# Designing a nanobody against an anti-sigma factor antagonist

The target is an anti-sigma factor antagonist from Bacillales: MEQKTAALQVTEKDSYVILGFSGHLQYGSMEELKKRLQSILQKEDSSFILDMSKVQNIDSTGFGLIVNFAKKVSLKKEKIVIIIVDDFVRKLFSISQCDRIFPIVDSEAAAFKMLQHHVETELTVDEY

The starting nanobody, numbered sequentially along its chain, is: DVQLQESGGGSVQAGGSLTLSCTASGLTSGPYLMGWYRQAPGKERELIATIADPSSPAYKDSVQGRFIITRDNTGDNTKSTVTLQMNRLKPEDTAVYYCNTLNLSTFESTWGQGTRVTVSS

Modelled complex:
């Protein structure tokens, strides 16, 4: 009996990394993905795009794993953008208020644009 | 530690209704995502309804419009009760139903022991 699994594809770019999630981010299928994300977090000081557009199913366990990773990236003061196209996934981020913390877009093009779009640096710190 | 007490399972004829209840105690500073999963025989456990605050439920398509999740915080911040009202039940709703909490600050999760629902045709 084939077990539904979570999968991750890592694409490294010059200044950011795309984490492409697919399959079933759910209870009982997350252990290898958790280990891979922990390794990525320890090795990478980089901005990330979390591409969830190919996720077929997600539950609270999978949601928690993604949010925990995103939170740890933000604590390292690195940028993160999350691609979400599925309505249920958007709803999970909305009811948890995580959409107030992490930028959410609906395409890779929008994610790239968001990473290039810097918060304007106010030059008042340290300039007088 | 979070402790969950589930109730309300049982047997019912197709078209009938049941209400499941889950009281969480030992809650710490939150927020918490609470919800119901089910596991039919030979199937994987699946999330069917979840709720963060009383105005913010979410449902899987298979139960949308038939099941209603509600959450009642009693003013005691260490406890919360989540209810699943299941209407127009079908034989395919037969499963063990599990309550789950997820602490959105620590990402620790707690499971109930499960309550059986049987829907006969």
């Amino acid at each position: 009996m084939e077990q539904k699994t979570a999968a991750l594809q890592v694409t490294e770019k010059d200044s950011y990394v795309i984490l492409g999630f697919s399959g079933h981010l759910q209870y009982g299928s997350m252990e290898e993905l958790k280990k891979r994300l922990q390794s990525i977090l320890q090795k990478e000081d980089s901005s990330f795009i979390l591409d969830m557009s190919k996720v077929q199913n997600i539950d609270s366990t999978g949601f928690g794993l993604i949010v925990n990773f995103a939170k740890k990236v933000s604590l390292k003061k690195e940028k993160i953008v999350i691609i979400i196209v599925d309505d249920f996934v958007r709803k999970l981020f909305s009811i948890s208020q995580c959409d107030r913390i992490f930028p959410i877009v609906d395409s890779e093009a929008a994610a790239f644009k968001m990473l290039q779009h810097h918060v304007e640096t106010e030059l008042t710190v340290d300039e007088y | 530690d979070v402790q969950l007490q589930e109730s309300g399972g049982g047997s019912v004829q197709a078209g009938g209704s049941l209400t499941l209840s889950c009281t969480a105690s030992g809650l710490t500073s939150g927020p918490y995502l609470m919800g119901w999963y089910r596991q039919a025989p030979g199937k994987e456990r699946e999330l069917i309804a979840t709720i963060a605050d009383p105005s913010s439920p979410a449902y899987k398509d298979s139960v949308q419009g038939r099941f209603i999740i509600t959450r009642d915080n009693t003013g005691d911040n260490t406890k919360s009760t989540v209810t699943l009202q299941m209407n127009r039940l079908k034989p395919e709703d037969t499963a063990v139903y599990y309550c789950n909490t997820l602490n959105l600050s620590t990402f620790e999760s707690t499971w109930g022991q499960g309550t059986r629902v049987t829907v006969s045709s």

All structures and binding outcomes here are computed predictions rather than measurements.

## T50Q

How does T50Q, in CDR2, compare with the starting design?

The candidate is a poorer predicted binder. Thr50 lies at the edge of the target's Leu92 and Ile95, and with glutamine the complex can no longer be modelled confidently. A longer polar side chain may fit badly beside these hydrophobic residues. The starting design remains the running best.

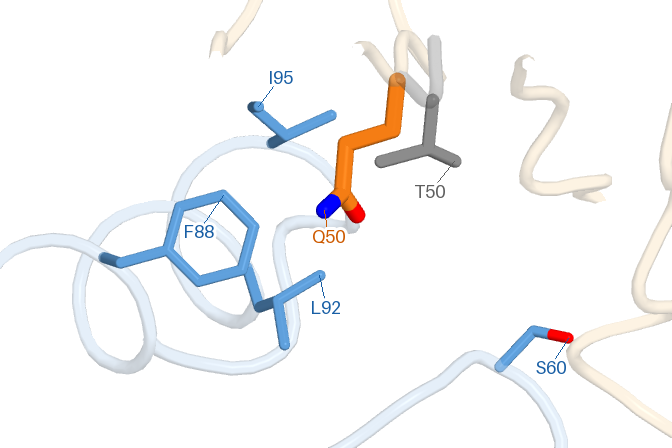
T50Q near Phe88, Leu92 and Ile95, with the old side chain in gray, the new one in orange and target residues in blue. Throughout, dashed lines are the polar contacts of just the one model drawn; the description keeps to bonds found in a majority of the models.

## P54S

What does P54S do in the same loop?

The modelled interface improves, and this candidate becomes the running best. Pro54 has no consistent contact, while serine just grazes the target's Gln97, and the binder's Ser56 loses its packing against Ile95. These contacts hardly explain the gain, though removing proline's backbone constraint may let the loop settle differently.

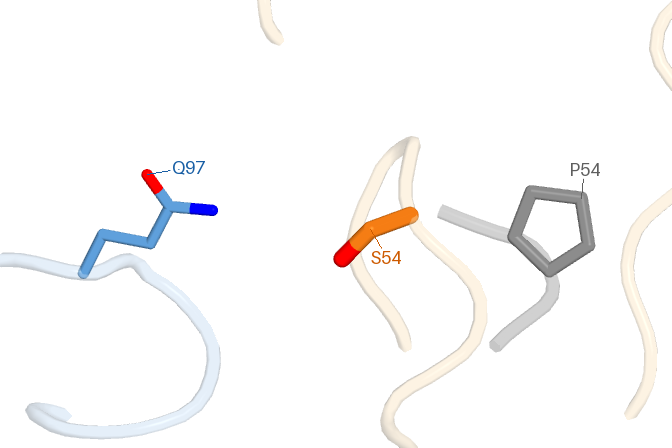
P54S beside the target's Gln97, with the old binder laid onto the new pose.

## P31R and S105D

What happens when P31R in CDR1 is paired with S105D in CDR3?

The pair outperforms the running best in silico, and both mutations are kept. Neither old residue holds a steady contact in the running best. Arg31 now hydrogen-bonds to the backbone of the target's Ser96, and the backbone of Asp105 bonds to the target's Lys71, recovering a link present in the starting design. Arginine's reach and aspartate's charge near a lysine could both help, but their shares cannot be separated.

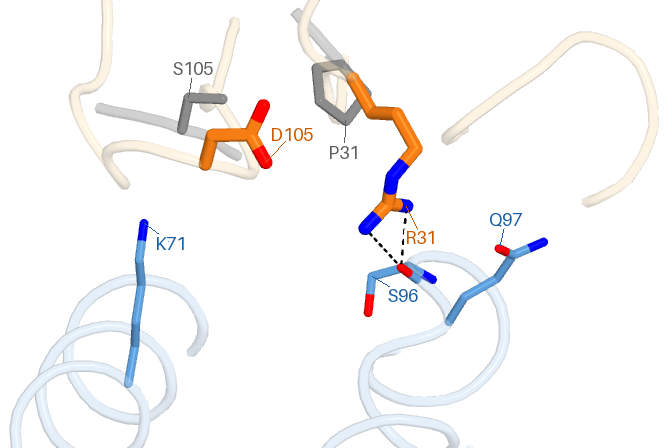
P31R and S105D with the target's Lys71, Ser96 and Gln97.

## L104H

How does the design respond to L104H in CDR3?

It becomes a much poorer predicted binder, so Leu104 stays. Both leucine and histidine rest against the target's Ser96, so the contacts alone do not account for the drop. The site may prefer an aliphatic side chain to a polar ring.

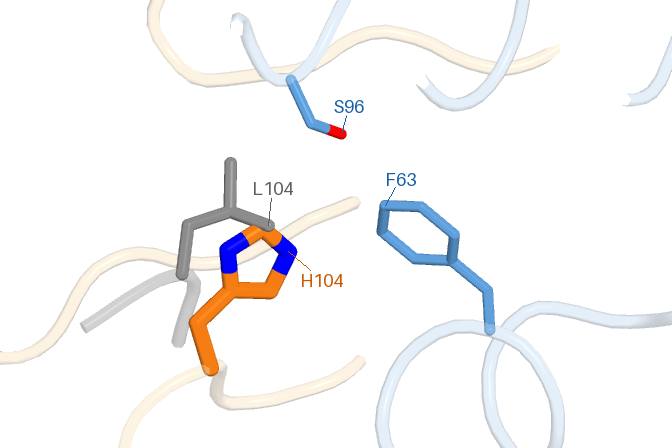
L104H with the target's Phe63 and Ser96.

## R31K and L104R

What follows from R31K in CDR1 together with L104R in CDR3?

The modelled interface deteriorates sharply, and both are dropped. Lys31 loses arginine's hydrogen bond to the target's Ser96 backbone. Arg104 makes such a bond itself and still lies against Ser96, yet this does not rescue the candidate. Either mutation could be responsible, although the result fits a preference for a nonpolar residue at 104.

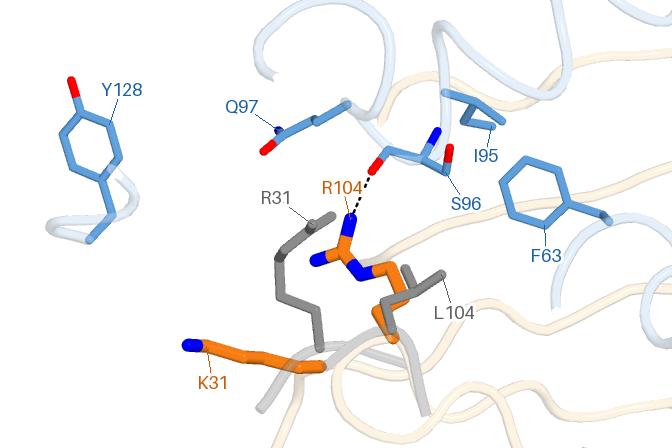
L104R and R31K with the target's Phe63, Ile95, Ser96, Gln97 and Tyr128.

## A52Y and S56W

How does CDR2 fare with A52Y and S56W?

This candidate badly underperforms in silico and is set aside. In the running best, Ala52 and Ser56 both sit against the target's Ile95. With two aromatic rings in their place, no reliable binding arrangement emerges. Crowding around Ile95 is a plausible cause, though neither ring is tested alone.

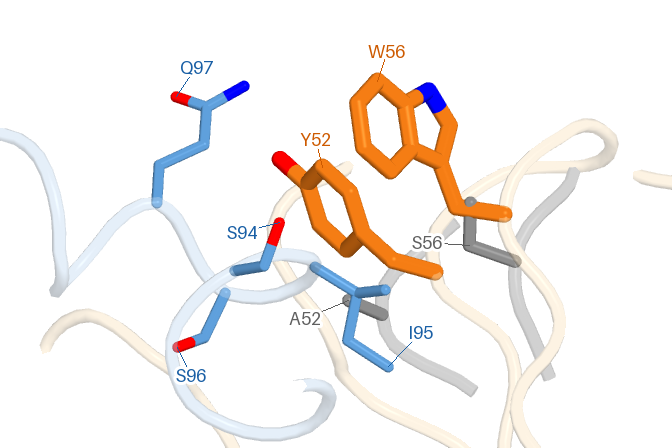
A52Y and S56W beside the target's Ser94, Ile95, Ser96 and Gln97.

## S56A and F107V

What is the effect of S56A in CDR2 with F107V in CDR3?

The result is a poorer predicted binder, and neither is retained. Phe107 spreads across Gly64, Val67, Asn68 and Lys71 on a target helix, whereas valine reaches only Gly64 and Asn68. Ala56 has a looser hold on Ile95 than serine, and the binder's Asn100 loses its hydrogen bond to the target's Ser60. The missing ring is a likely contributor, but it is not the only change.

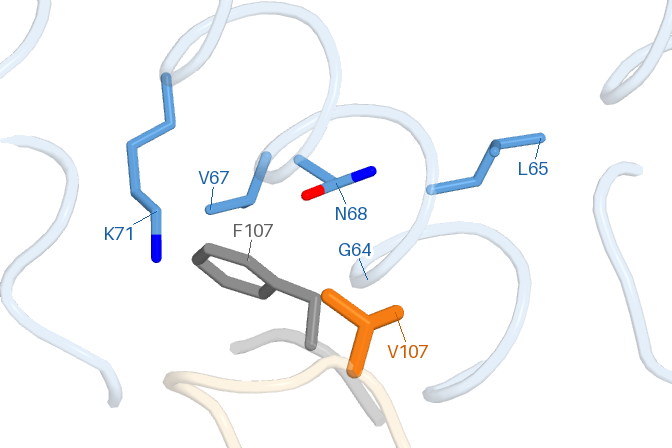
F107V with the target's Gly64, Leu65, Val67, Asn68 and Lys71.

## T106D

Where does T106D, in CDR3, leave the design?

It yields a better predicted binder and a new running best. Neither threonine nor aspartate touches the target consistently, so direct contacts offer no explanation. The added negative charge might influence the loop's shape or act at a distance.

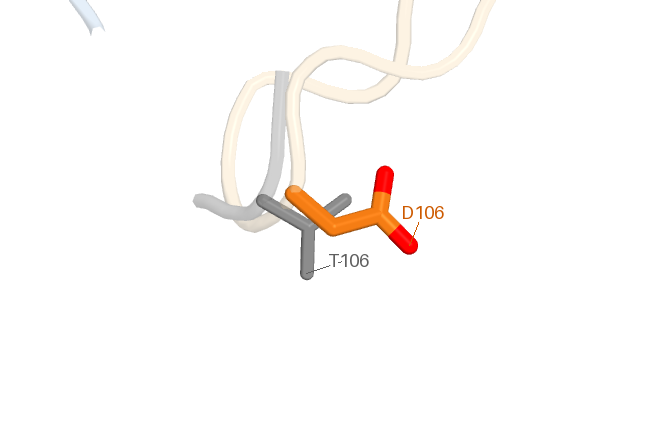
T106D, with no target residue close enough to be drawn.

## L33G and Y59H

How do L33G in CDR1 and Y59H in CDR2 perform together?

They underperform by a wide margin in silico, and the running best stands. Leu33 normally leans on the target's Ile95, while Tyr59 only skims Phe88. After the mutations, the nanobody's placement is uncertain. Glycine removes a hydrophobic side chain and loosens the backbone, making it the likelier cause, but histidine cannot be cleared.

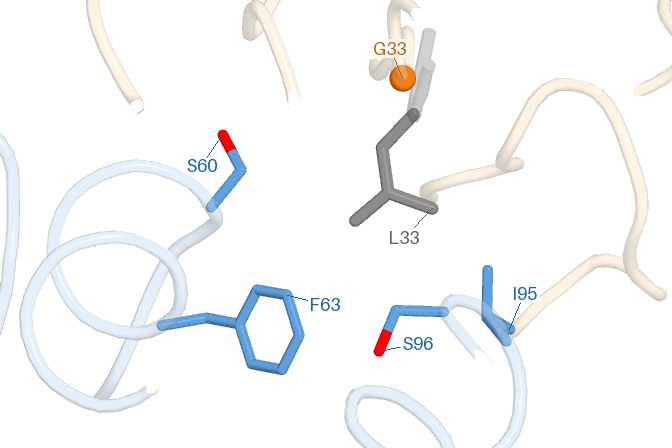
L33G with the target's Ser60, Phe63, Ile95 and Ser96.

## L102Y

What does L102Y bring to CDR3?

The modelled interface deteriorates, so leucine is kept. Leu102 nestles against the target's Ser60 and Phe63. Tyrosine keeps Ser60 but trades Phe63 for Thr61 and Gly64, while the binder's Leu104 picks up Phe63. Hydrogen bonds from the binder's Tyr37 and Asn100 to Ser60 disappear, as does the one from Asp105's backbone to Lys71. The larger ring seems to disturb its neighbours' fit.

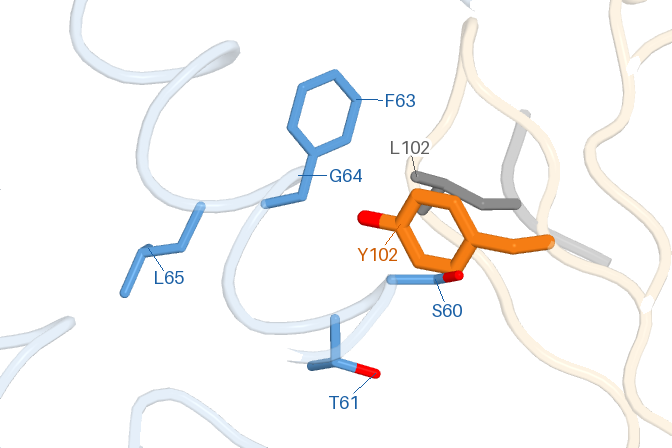
L102Y with the target's Ser60, Thr61, Phe63, Gly64 and Leu65.

## A58G

How does A58G, in CDR2, affect the prediction?

The candidate underperforms the running best and is not carried forward. Ala58 fits against the target's Lys91, whereas glycine merely brushes Lys91 and Ile95. Even a methyl group appears useful here, either as packing or as a restraint on the backbone.

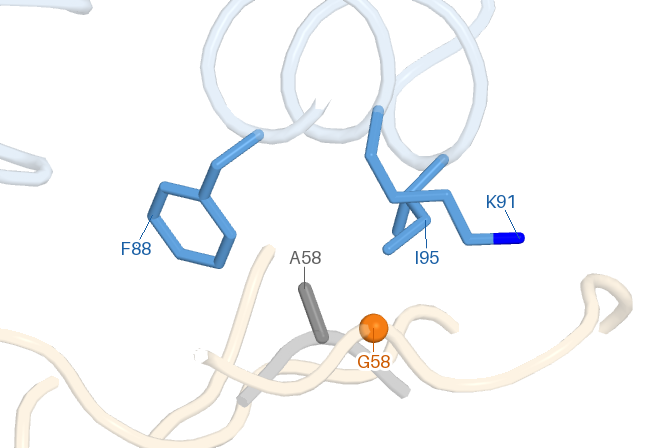
A58G with the target's Phe88, Lys91 and Ile95.

## S56G and S109G

What comes of S56G in CDR2 and S109G in CDR3?

Together they make a poorer predicted binder, and both serines remain. Position 56 stays in faint contact with the target's Ile95, while position 109 loses its light touch on Thr61. Such small contact changes explain little, and extra loop flexibility may be the real cost.

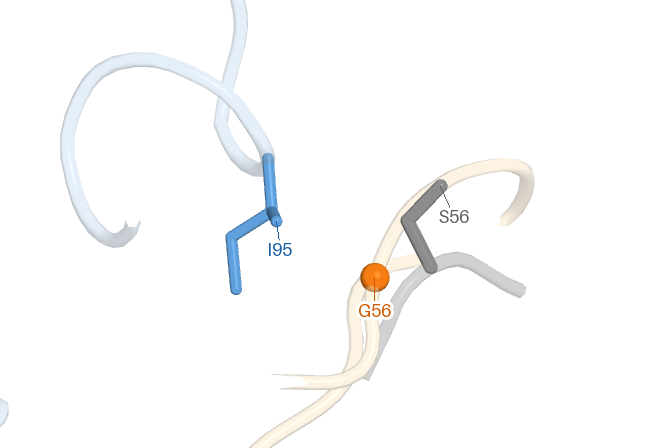
S56G beside the target's Ile95.

## R31L and L33Y

How does CDR1 respond to R31L and L33Y?

The modelled interface deteriorates severely, and the pair is discarded. Arg31 had bonded to the target's Ser96 backbone and Leu33 had rested on Ile95, but this candidate cannot be placed on the target with confidence. Leucine's side chain cannot donate that hydrogen bond, and tyrosine may be too large at 33. Either could be to blame.

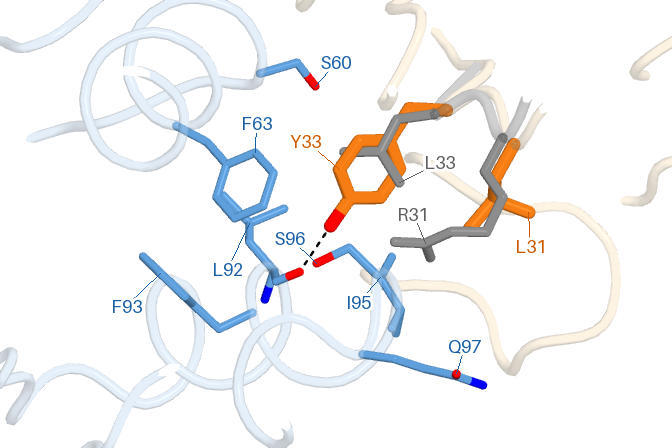
L33Y and R31L with target residues including Phe63, Leu92, Ile95 and Ser96.

## N100L

What does N100L change in CDR3?

It produces a far poorer predicted binder, so Asn100 stays. Asparagine hydrogen-bonds to the target's Ser60, which the similarly sized leucine only grazes. New packing of the binder's Thr50 against Leu92 and Ala58 against Phe88 does not compensate. This single mutation suggests that Ser60 needs a polar partner here.

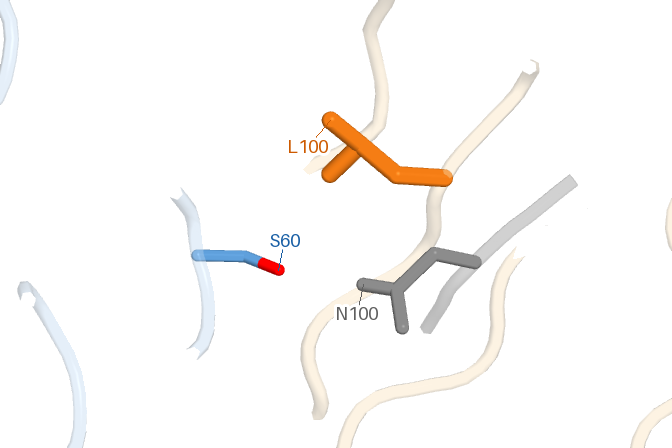
N100L beside the target's Ser60.

## S56T

How does S56T, in CDR2, compare with the running best?

The two are about level in silico, and the mutation is not adopted. Threonine's extra methyl group turns a glancing contact with the target's Ile95 into proper packing. Closer contact at this position evidently brings little by itself.

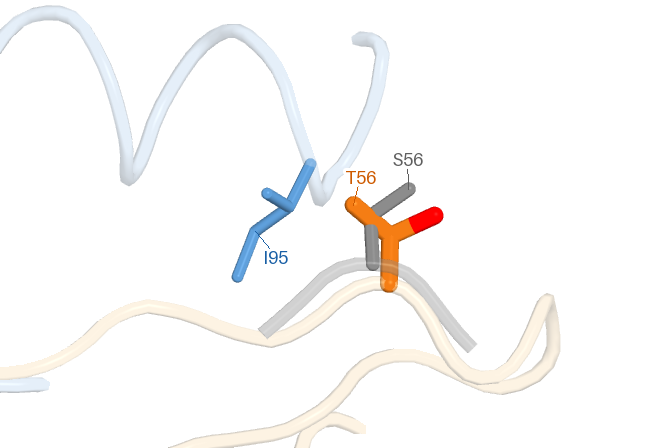
S56T beside the target's Ile95.

## S56P and Y59E

What happens when CDR2 takes S56P and Y59E?

The modelled interface improves, and both mutations enter the running best. Pro56 lightly touches the target's Lys91 as well as Ile95, and Glu59 skims Phe88 much as tyrosine did. The clearer gains lie elsewhere: the binder's Glu44 and Lys60 hydrogen-bond to the backbones of the target's Lys4 and Ile58, respectively, and Ala58 settles against Phe88. Proline may stiffen the loop, or glutamate may shift its seating, but neither is isolated.

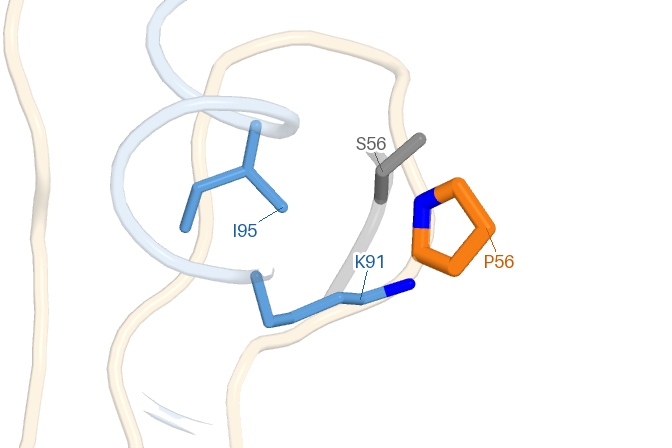
S56P with the target's Lys91 and Ile95.

## The final design

The best design overall carries P31R, P54S, S56P, Y59E, S105D and T106D. It is a far better predicted binder than the starting nanobody, and its interface is modelled with confidence.

Its sequence is: DVQLQESGGGSVQAGGSLTLSCTASGLTSGRYLMGWYRQAPGKERELIATIADSSPPAEKDSVQGRFIITRDNTGDNTKSTVTLQMNRLKPEDTAVYYCNTLNLDDFESTWGQGTRVTVSS

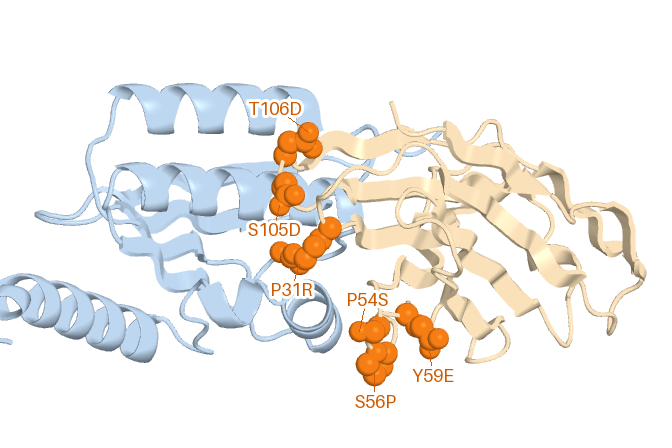
The whole final complex, with the target in pale blue, the binder in pale orange and the side chains that differ from the start as orange spheres.

## What this target wants from a binder

The predictions favor polar partners for the target's Ser60, supplied by the binder's Asn100 and Tyr37, with compact hydrophobic packing close by. Leu102 covers the target's Ser60, Phe63 and Gly64, Leu33 meets Phe63 and Ile95, and Leu104 rests on Ser96. Small residues suit the helix bearing Lys91 and Ile95, with binder Ala52 against Ile95, Ala58 against Phe88 and Lys91, and Thr50 left in place.

Evidence from paired mutations also favors a broad aromatic side chain at binder position 107, spanning the target's Gly64 to Lys71, and arginine at 31, reaching the Ser96 backbone. Serine at 54 and aspartate at 106 each help without a firm contact, while Asp105, Pro56 and Glu59 are supported only in combination.

The framework carries much of the remaining interface, although these positions are never varied. The binder's Arg45 and Trp111 lie against the target's Tyr27, and Leu47 against Asp59 and Phe88. Its Glu44 hydrogen-bonds to the target's Lys4 and Gln26, and its Lys60 to Asn57 and Ile58.

The predictions argue against leucine at binder position 100, tyrosine at 102, histidine or probably arginine at 104, glutamine at 50 and glycine at 58. Bulky aromatics facing the target's Ile95 and glycines elsewhere in the loops also look unfavorable, though they appear only in pairs of mutations.